# A nanobody against UPF0235 protein EC580_02265

The target was UPF0235 protein EC580_02265 from Acidithiobacillus sulfuriphilus.

Target sequence: MNMGCLESRGEDLLLHIHVQPGAKSSAVVGRHGNAVKIRLRARPVEGAANAALCAFLCDRLGLSRRQVELLRGDSARDKVIAIHAPGSAARALLQEWTQDSSPATETP

Starting nanobody, numbered sequentially like the target: QVQLVESGGGLVQPGRSLRLSCAASGYTISSRLVAWYRQAPGKQRELVASITSSGIGAYADSVKGRFTISRDNGKNTVYLQMNSLKPEDTAVYYCNVPNIDYWGQGTQVTVSS

Co-folded model of the target and the binder:
């Protein structure tokens, strides 16, 4: 069961993101409440930030543009992205982004 | 100072093998997922493989069965064994750890007859 930042919906994952635009470089910062905080190298205006976020996710998760869909938060920093049919490598990376700590040593 | 240094690339013929290394300094990667990416000229960077802290690997469809990711936590290093190389594997290969804002120079892999 994926709670908080990352929810499973069939073959899709819903990723909750807090966007910080205007950064010098784009990177995943880490967990931020019930969202993943992502810094984006983009102007802090709606269209530029949304486009940069989708491009960043495609780049880092190895996804095509059609696999990444902004569901909510067009004009807000808190956004929900649908990730359609991510492969196993992308799923592993998403789990890492949404963890407060790595539980691998404690997971049988 | 955190650094990730990629090595092991080269020019090889199709069907041959290479082993890439990702050595970390200034940061302990044993508790973190490490990912390999590649970027061919004129193309977007793509995710190739990842390995969890517990050693579980995951792969892009284009490399499954040919590439194997592994880690040696005693050397703070992750490896990508690339077998049955094809011309379409030609790219600069980079490693990255989530939450680290650092990308090294990468290591060039060229597969050509």
């Amino acid at each position: 069961m994926n709670m908080g930042c990352l929810e499973s919906r069939g073959e899709d994952l819903l990723l909750h993101i807090h966007v910080q635009p205007g950064a010098k470089s784009s990177a995943v910062v880490g967990r931020h409440g019930n969202a993943v905080k992502i810094r984006l190298r983009a102007r802090p205006v709606e269209g530029a930030a949304n486009a940069a976020l989708c491009a960043f996710l495609c780049d880092r998760l190895g996804l095509s543009r059609r696999q990444v869909e902004l569901l909510r938060g067009d004009s807000a920093r808190d956004k929900v992205i649908a990730i359609h049919a991510p492969g196993s490598a992308a799923r592993a990376l998403l789990q890492e982004w949404t963890q407060d700590s790595s539980p691998a040593t404690e997971t049988p | 100072q955190v650094q990730l240094v990629e090595s092991g690339g080269g020019l090889v013929q199709p069907g041959r093998s290479l082993r890439l290394s990702c050595a970390a300094s200034g940061y302990t990667i044993s508790s973190r997922l490490v990912a390999w990416y590649r970027q061919a000229p004129g193309k977007q960077r793509e995710l190739v493989a990842s390995i969890t802290s517990s050693g579980i690997g995951a792969y892009a469809d284009s490399v499954k069965g040919r590439f194997t990711i592994s880690r040696d936590n005693g050397k703070n290093t992750v490896y990508l064994q690339m077998n049955s190389l094809k011309p379409e594997d030609t790219a600069v290969y980079y490693c990255n750890v989530p939450n680290i804002d650092y990308w090294g120079q990468g290591t060039q892999v060229t597969v050509s007859s």

All structures and binding outcomes here were predicted by computer, not measured.

## CDR2 and the region around target Glu96

The first mutant combined p.Ser53Leu and p.Ser54Asn in the nanobody's CDR2, where neither serine made lasting contact with the target. Predicted binding was essentially unchanged. The new side chains also stayed clear, suggesting that these positions lay outside the interface, and the starting design remained the current lead.

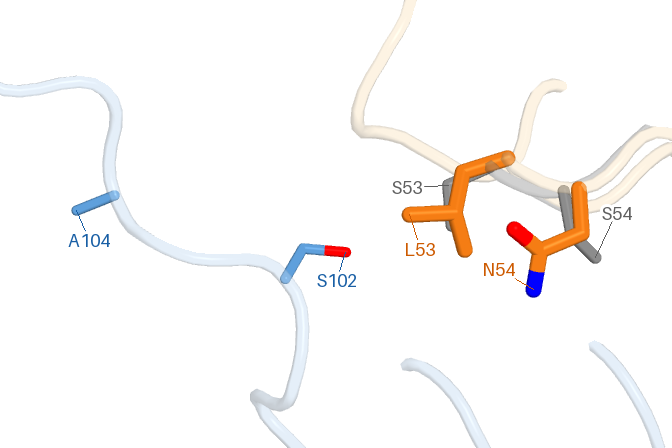
Mutations p.Ser53Leu and p.Ser54Asn near target Ser102 and Ala104, with old side chains gray, new ones orange and target residues blue. Throughout, dashed lines are the polar contacts of just the one model drawn; a bond that most other predictions lack is treated as absent in the text.

Next, p.Leu33Asn in CDR1 was paired with p.Asp101Leu in CDR3. Leu33 had rested against target Ala92, Leu93 and Glu96, while Asp101 hydrogen-bonded to target Ser25 and formed a salt bridge with target Arg39. The result was a large predicted loss, with no reliable binding orientation. Either making a hydrophobic contact polar or removing a paired charge could have been responsible.

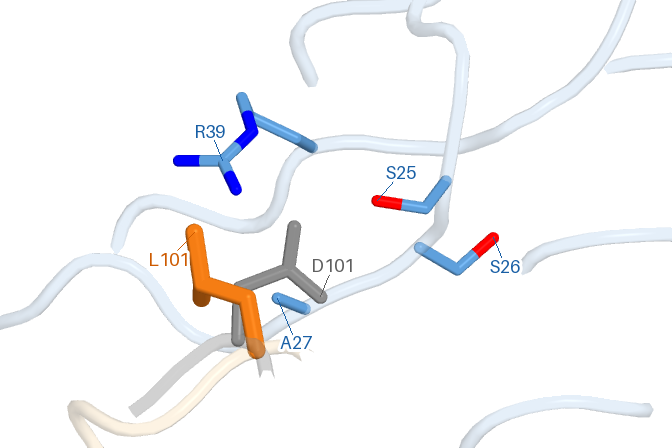
Mutation p.Asp101Leu overlaid on the earlier pose, with target Ser25, Ser26, Ala27 and Arg39.

The CDR3 mutation p.Pro98Glu replaced a proline lying against target Leu93. It was predicted to impair binding, and the nanobody's placement became uncertain. A carboxylate probably suited neither that hydrophobic neighbor nor the nearby negative charge of target Glu96.

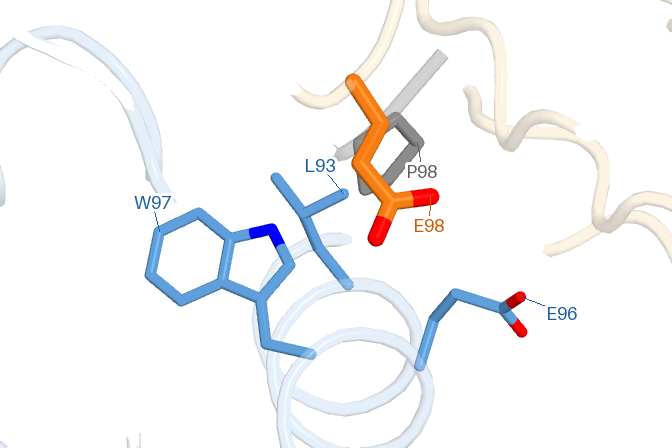
Mutation p.Pro98Glu with target Leu93, Glu96 and Trp97.

In CDR1, p.Arg32Gln altered the residue that formed a salt bridge with target Glu96. A large predicted loss followed, and no dependable complex emerged. Glutamine can donate hydrogen bonds but lacks arginine's charge and reach, so the ion pair appeared to be an anchor.

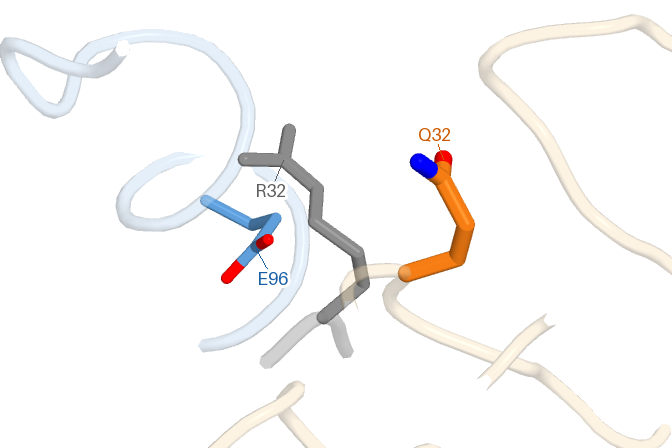
Mutation p.Arg32Gln with target Glu96.

## CDR3 and the CDR2 flank

The mutation p.Asp101Glu added one methylene group to the acid that engaged target Ser25 and Arg39. This was predicted to improve binding, and the mutant became the current lead. Glu101 lay against Ser25 and now formed its salt bridge with target Arg60. The extra reach probably let it pair with an arginine already held by the nanobody's framework residues Tyr37 and Trp103.

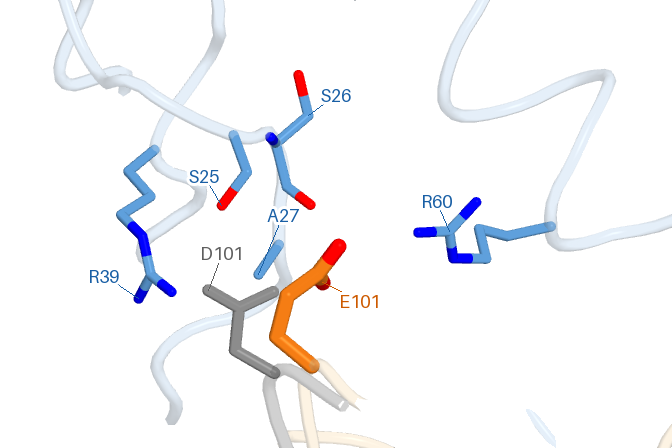
Mutation p.Asp101Glu with target Ser25, Ser26, Ala27, Arg39 and Arg60.

The following mutant carried p.Tyr59Thr in CDR2 and p.Pro98Ile. In the current lead, Tyr59 made a backbone hydrogen bond to target Ser88, and Pro98 touched target Glu96. The pair gave a predicted loss. Thr59 only grazed target Ser88 and Ala89, Ile98 met target Glu96 and Trp97, and Glu101 picked up target Ser26. However, Arg32 lost its salt bridge to Glu96, which may have outweighed the added contacts.

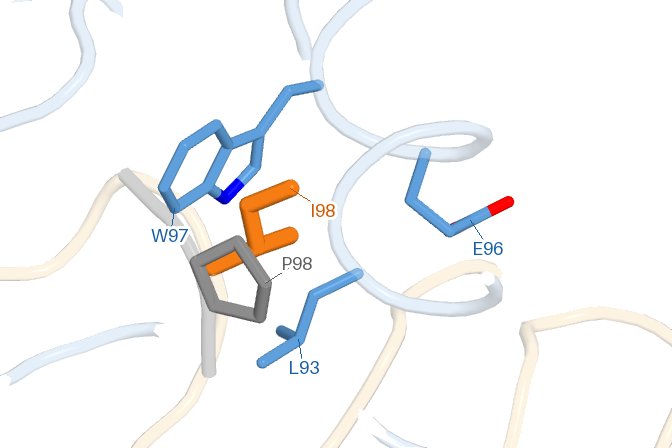
Mutation p.Pro98Ile with target Leu93, Glu96 and Trp97.

Two CDR2 side chains were enlarged by p.Ala58Leu and p.Tyr59Trp. Ala58 had sat against target Ser88 and Ala89, beside the backbone hydrogen bond from Tyr59. Together they were predicted to impair binding. Leu58 found no partners beyond those of alanine, and Trp59 merely brushed the same two residues without the hydrogen bond. The added bulk may have disturbed a close fit.

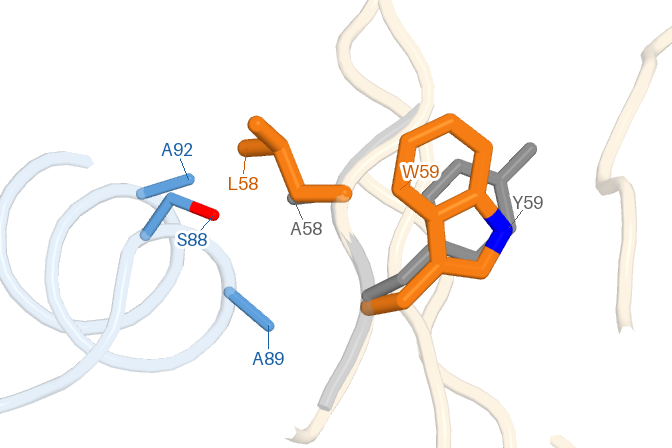
Mutations p.Ala58Leu and p.Tyr59Trp with target Ser88, Ala89 and Ala92.

Also in CDR2, p.Ser50Asp was combined with p.Tyr59Leu. Ser50 lightly touched target Ala89, Ala92 and Leu93, and Tyr59 had its backbone bond to target Ser88. The predicted loss was large, and the model could not settle on a binding mode. A charge facing three nonpolar residues was a plausible cause, although Leu59 may have contributed.

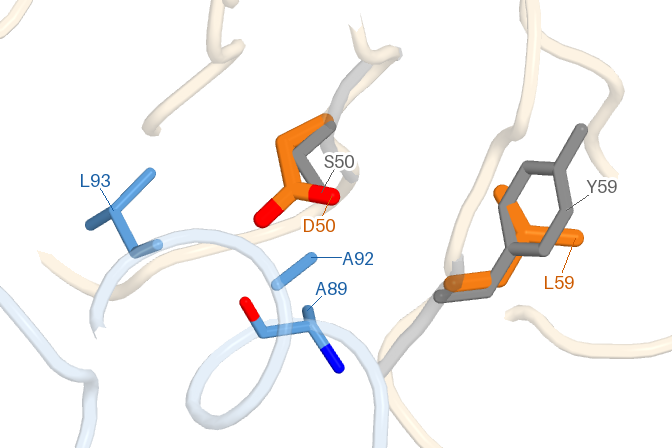
Mutations p.Ser50Asp and p.Tyr59Leu overlaid on the earlier pose, with target Ala89, Ala92 and Leu93.

## CDR1 and the CDR3 loop

The CDR1 mutations p.Leu33Ile and p.Ala35Gly came next. Leu33 nestled against target Ala92, Leu93 and Glu96, with a backbone hydrogen bond to the last, while Ala35 skimmed Leu93. This mutant was predicted to impair binding severely and could not be placed reliably. Isoleucine branches closer to the backbone than leucine, and glycine removes a methyl group, so either could have spoiled the fit around Leu93.

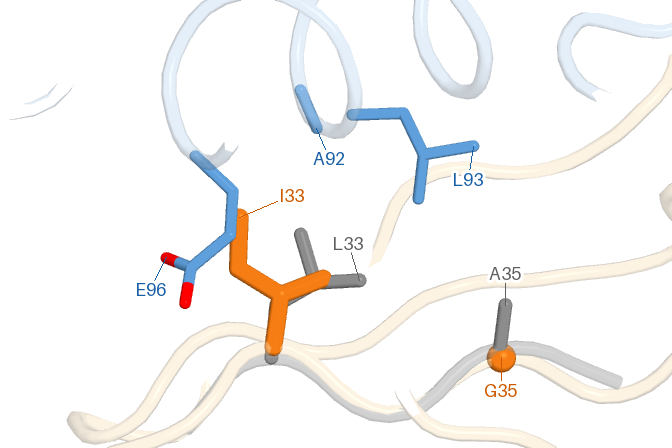
Mutations p.Leu33Ile and p.Ala35Gly overlaid on the earlier pose, with target Ala92, Leu93 and Glu96.

With p.Arg32Gly and p.Pro98Leu, two neighbors of target Glu96 changed: its salt-bridge partner and the proline beside it. Again there was a large predicted loss, with no trustworthy orientation. Removing the arginine could have sufficed, as the glutamine mutant suggested, so little could be concluded about Leu98.

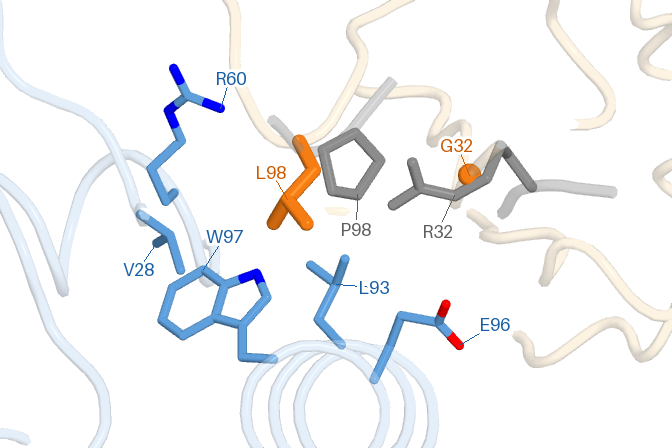
Mutations p.Pro98Leu and p.Arg32Gly with target Val28, Arg60, Leu93, Glu96 and Trp97.

The mutation p.Asn99Pro replaced a CDR3 asparagine that leaned on target Val28. It proved about neutral for predicted binding and was not kept. Pro99 made only glancing contact with Val28, and Pro98 drew away from target Glu96. The loop apparently tolerated a more constrained backbone without benefiting from it.

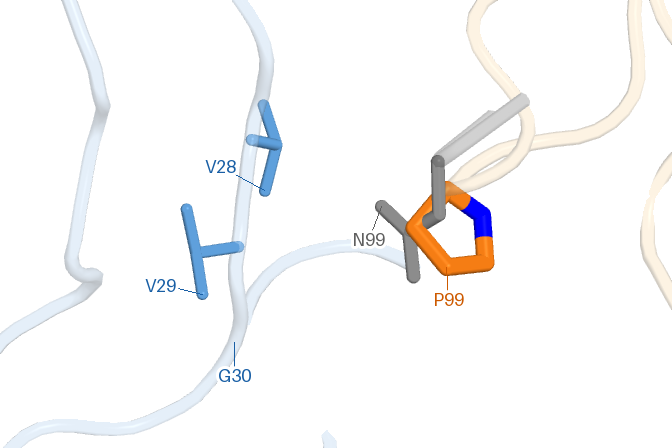
Mutation p.Asn99Pro with target Val28, Val29 and Gly30.

One position along, p.Ile100Leu changed a residue with no persistent target contact. It was predicted to impair binding. Leu100 had no lasting partner either, so the contacts did not explain the result; an effect on CDR3 shape was possible.

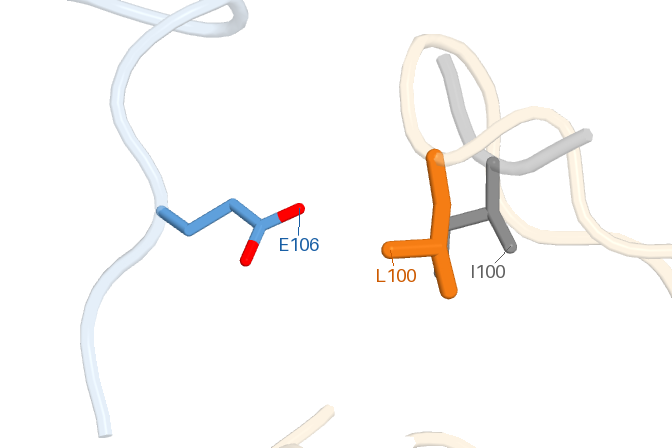
Mutation p.Ile100Leu with target Glu106.

Another mutant joined p.Ala58Met to p.Asn99Asp, altering the contact with target Ser88 and Ala89 and the contact with target Val28. It brought a large predicted loss and left the complex poorly defined. Methionine may have crowded the first site, or aspartate may have put an unwelcome charge beside the valine.

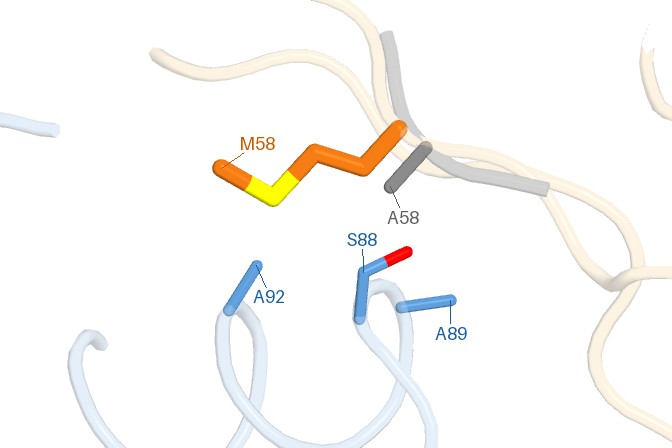
Mutation p.Ala58Met with target Ser88, Ala89 and Ala92.

The mutation p.Pro98His was then tested with p.Asn99Pro, at the positions touching target Glu96 and Val28, respectively. The combination produced a predicted gain and became the current lead. His98 lay against target Leu93 and Trp97 and hydrogen-bonded to Trp97. Pro99 contacted Val28, while Tyr59 lost its backbone bond to target Ser88. Because Pro99 alone had been neutral, the gain probably arose from histidine's flat, hydrogen-bonding ring, perhaps positioned by the adjacent proline.

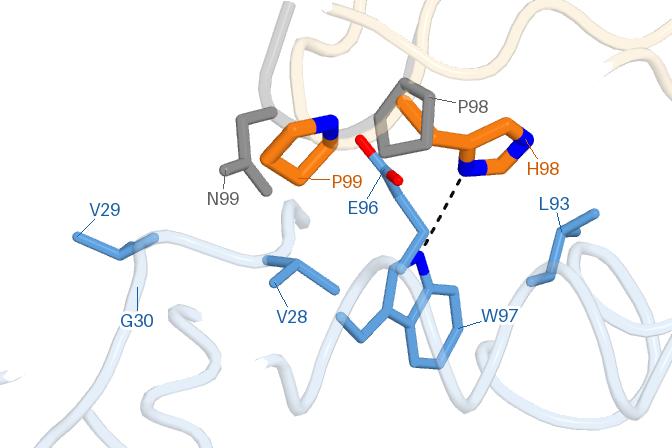
Mutations p.Pro98His and p.Asn99Pro with target Val28, Val29, Gly30, Leu93, Glu96 and Trp97.

## The CDR2 and CDR3 sides of the interface

In CDR2, p.Ile56Glu accompanied p.Tyr59Ala. Ile56 had no regular target partner, and Tyr59 now only skirted target Ser88 and Ala89. The pair was predicted to improve binding and was carried forward in the current lead. Glu56 remained out of contact and Ala59 just brushed Ser88, so the contacts offered no explanation, and neither mutation could be credited alone.

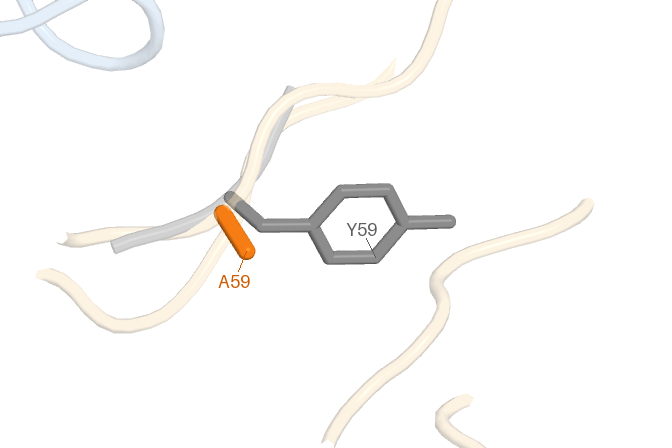
Mutation p.Tyr59Ala, with no target residue close enough to be drawn.

The mutation p.Ile100Leu returned alongside p.Glu101His. Here Ile100 grazed target Val28, and Glu101 lay along target Arg60 in a salt bridge. The outcome was a predicted loss. Leu100 made faint contact with target Ala104, while His101 met target Ala27 instead of Arg60. Losing the ion pair probably hurt, but Leu100 had already been unfavorable by itself.

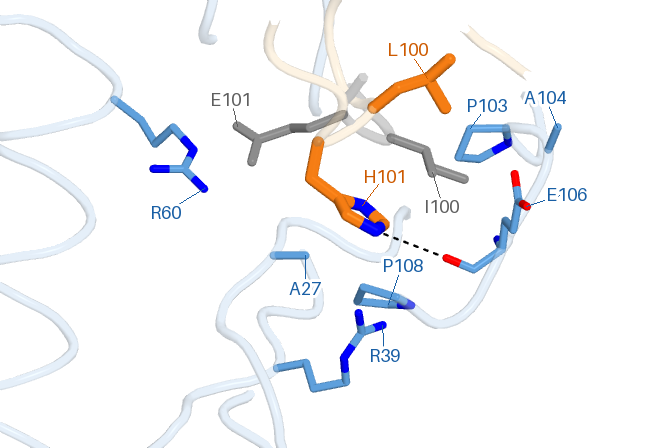
Mutations p.Glu101His and p.Ile100Leu with target Ala27, Arg39, Arg60, Pro103, Ala104, Glu106 and Pro108.

The single mutation p.Ser50Gly removed a small side chain at the edge of contact with target Ala89, Ala92 and Leu93. It was predicted to impair binding sharply. Gly50 made no sustained contact, but so light a touch hardly accounted for the effect. Serine may also have filled space or steadied the start of CDR2.

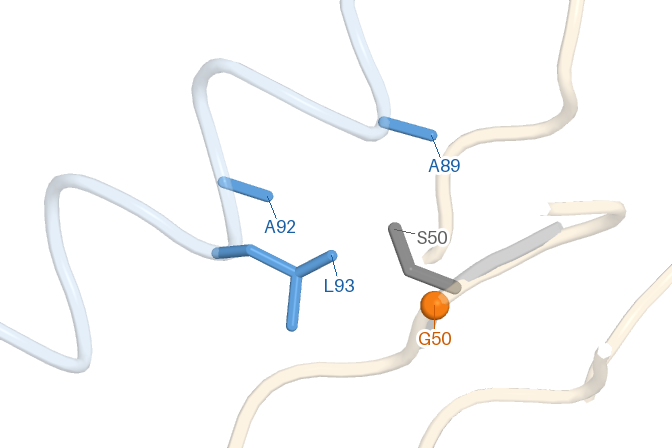
Mutation p.Ser50Gly with target Ala89, Ala92 and Leu93.

The pair p.Arg32Tyr and p.Ala58His put rings in place of the salt-bridge partner of target Glu96 and the methyl group against target Ser88 and Ala89. A large predicted loss resulted, without a credible bound arrangement. The missing charge, crowding at position 58, or both could have explained it.

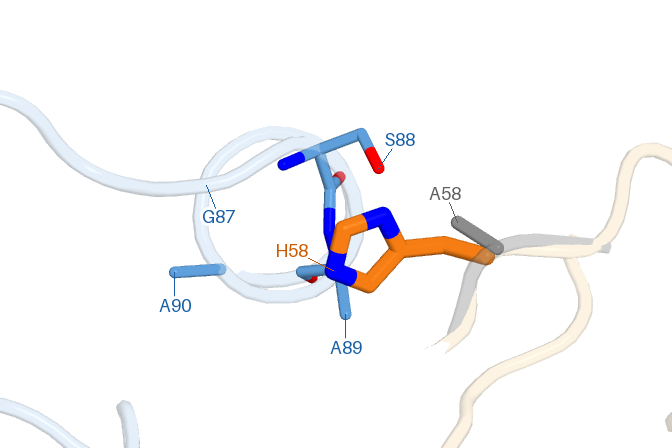
Mutation p.Ala58His overlaid on the earlier pose, with target Gly87, Ser88, Ala89 and Ala90.

## What the target favored

The best design carried p.Ile56Glu, p.Tyr59Ala, p.Pro98His, p.Asn99Pro and p.Asp101Glu. It showed a large predicted gain over the start, with moderate confidence in its modelled interface.

Final nanobody: QVQLVESGGGLVQPGRSLRLSCAASGYTISSRLVAWYRQAPGKQRELVASITSSGEGAAADSVKGRFTISRDNGKNTVYLQMNSLKPEDTAVYYCNVHPIEYWGQGTQVTVSS

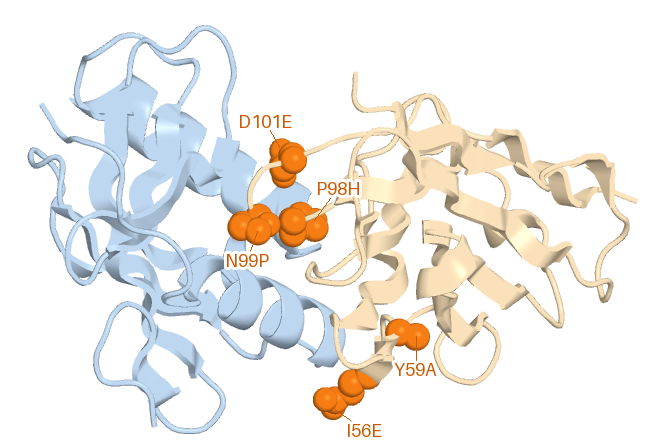
The final complex, with the target pale blue, the nanobody pale orange and side chains differing from the start as orange spheres.

The predictions favored a close fit to the helical target surface from Ser88 to Trp97. On the nanobody, this meant leucine at 33 and 47 against nonpolar patches, small residues at 50 and 58, and a hydrogen-bonding histidine at 98, next to Pro99, to engage target Trp97.

They also favored complementary charges: Arg32 for target Glu96 and the longer acid, Glu101, for target Arg60. Framework Tyr37 and Trp103 flanked that arginine, and framework Arg45 paired with target Asp59, although no framework position was tested.

The predictions argued against neutralizing position 32 or introducing Gly50, Glu98 or Leu100. Bulk at 58, an acid at 50 and replacement of Leu33 or the acid at 101 with other chemistries or shapes also looked unfavorable, though only in double mutants.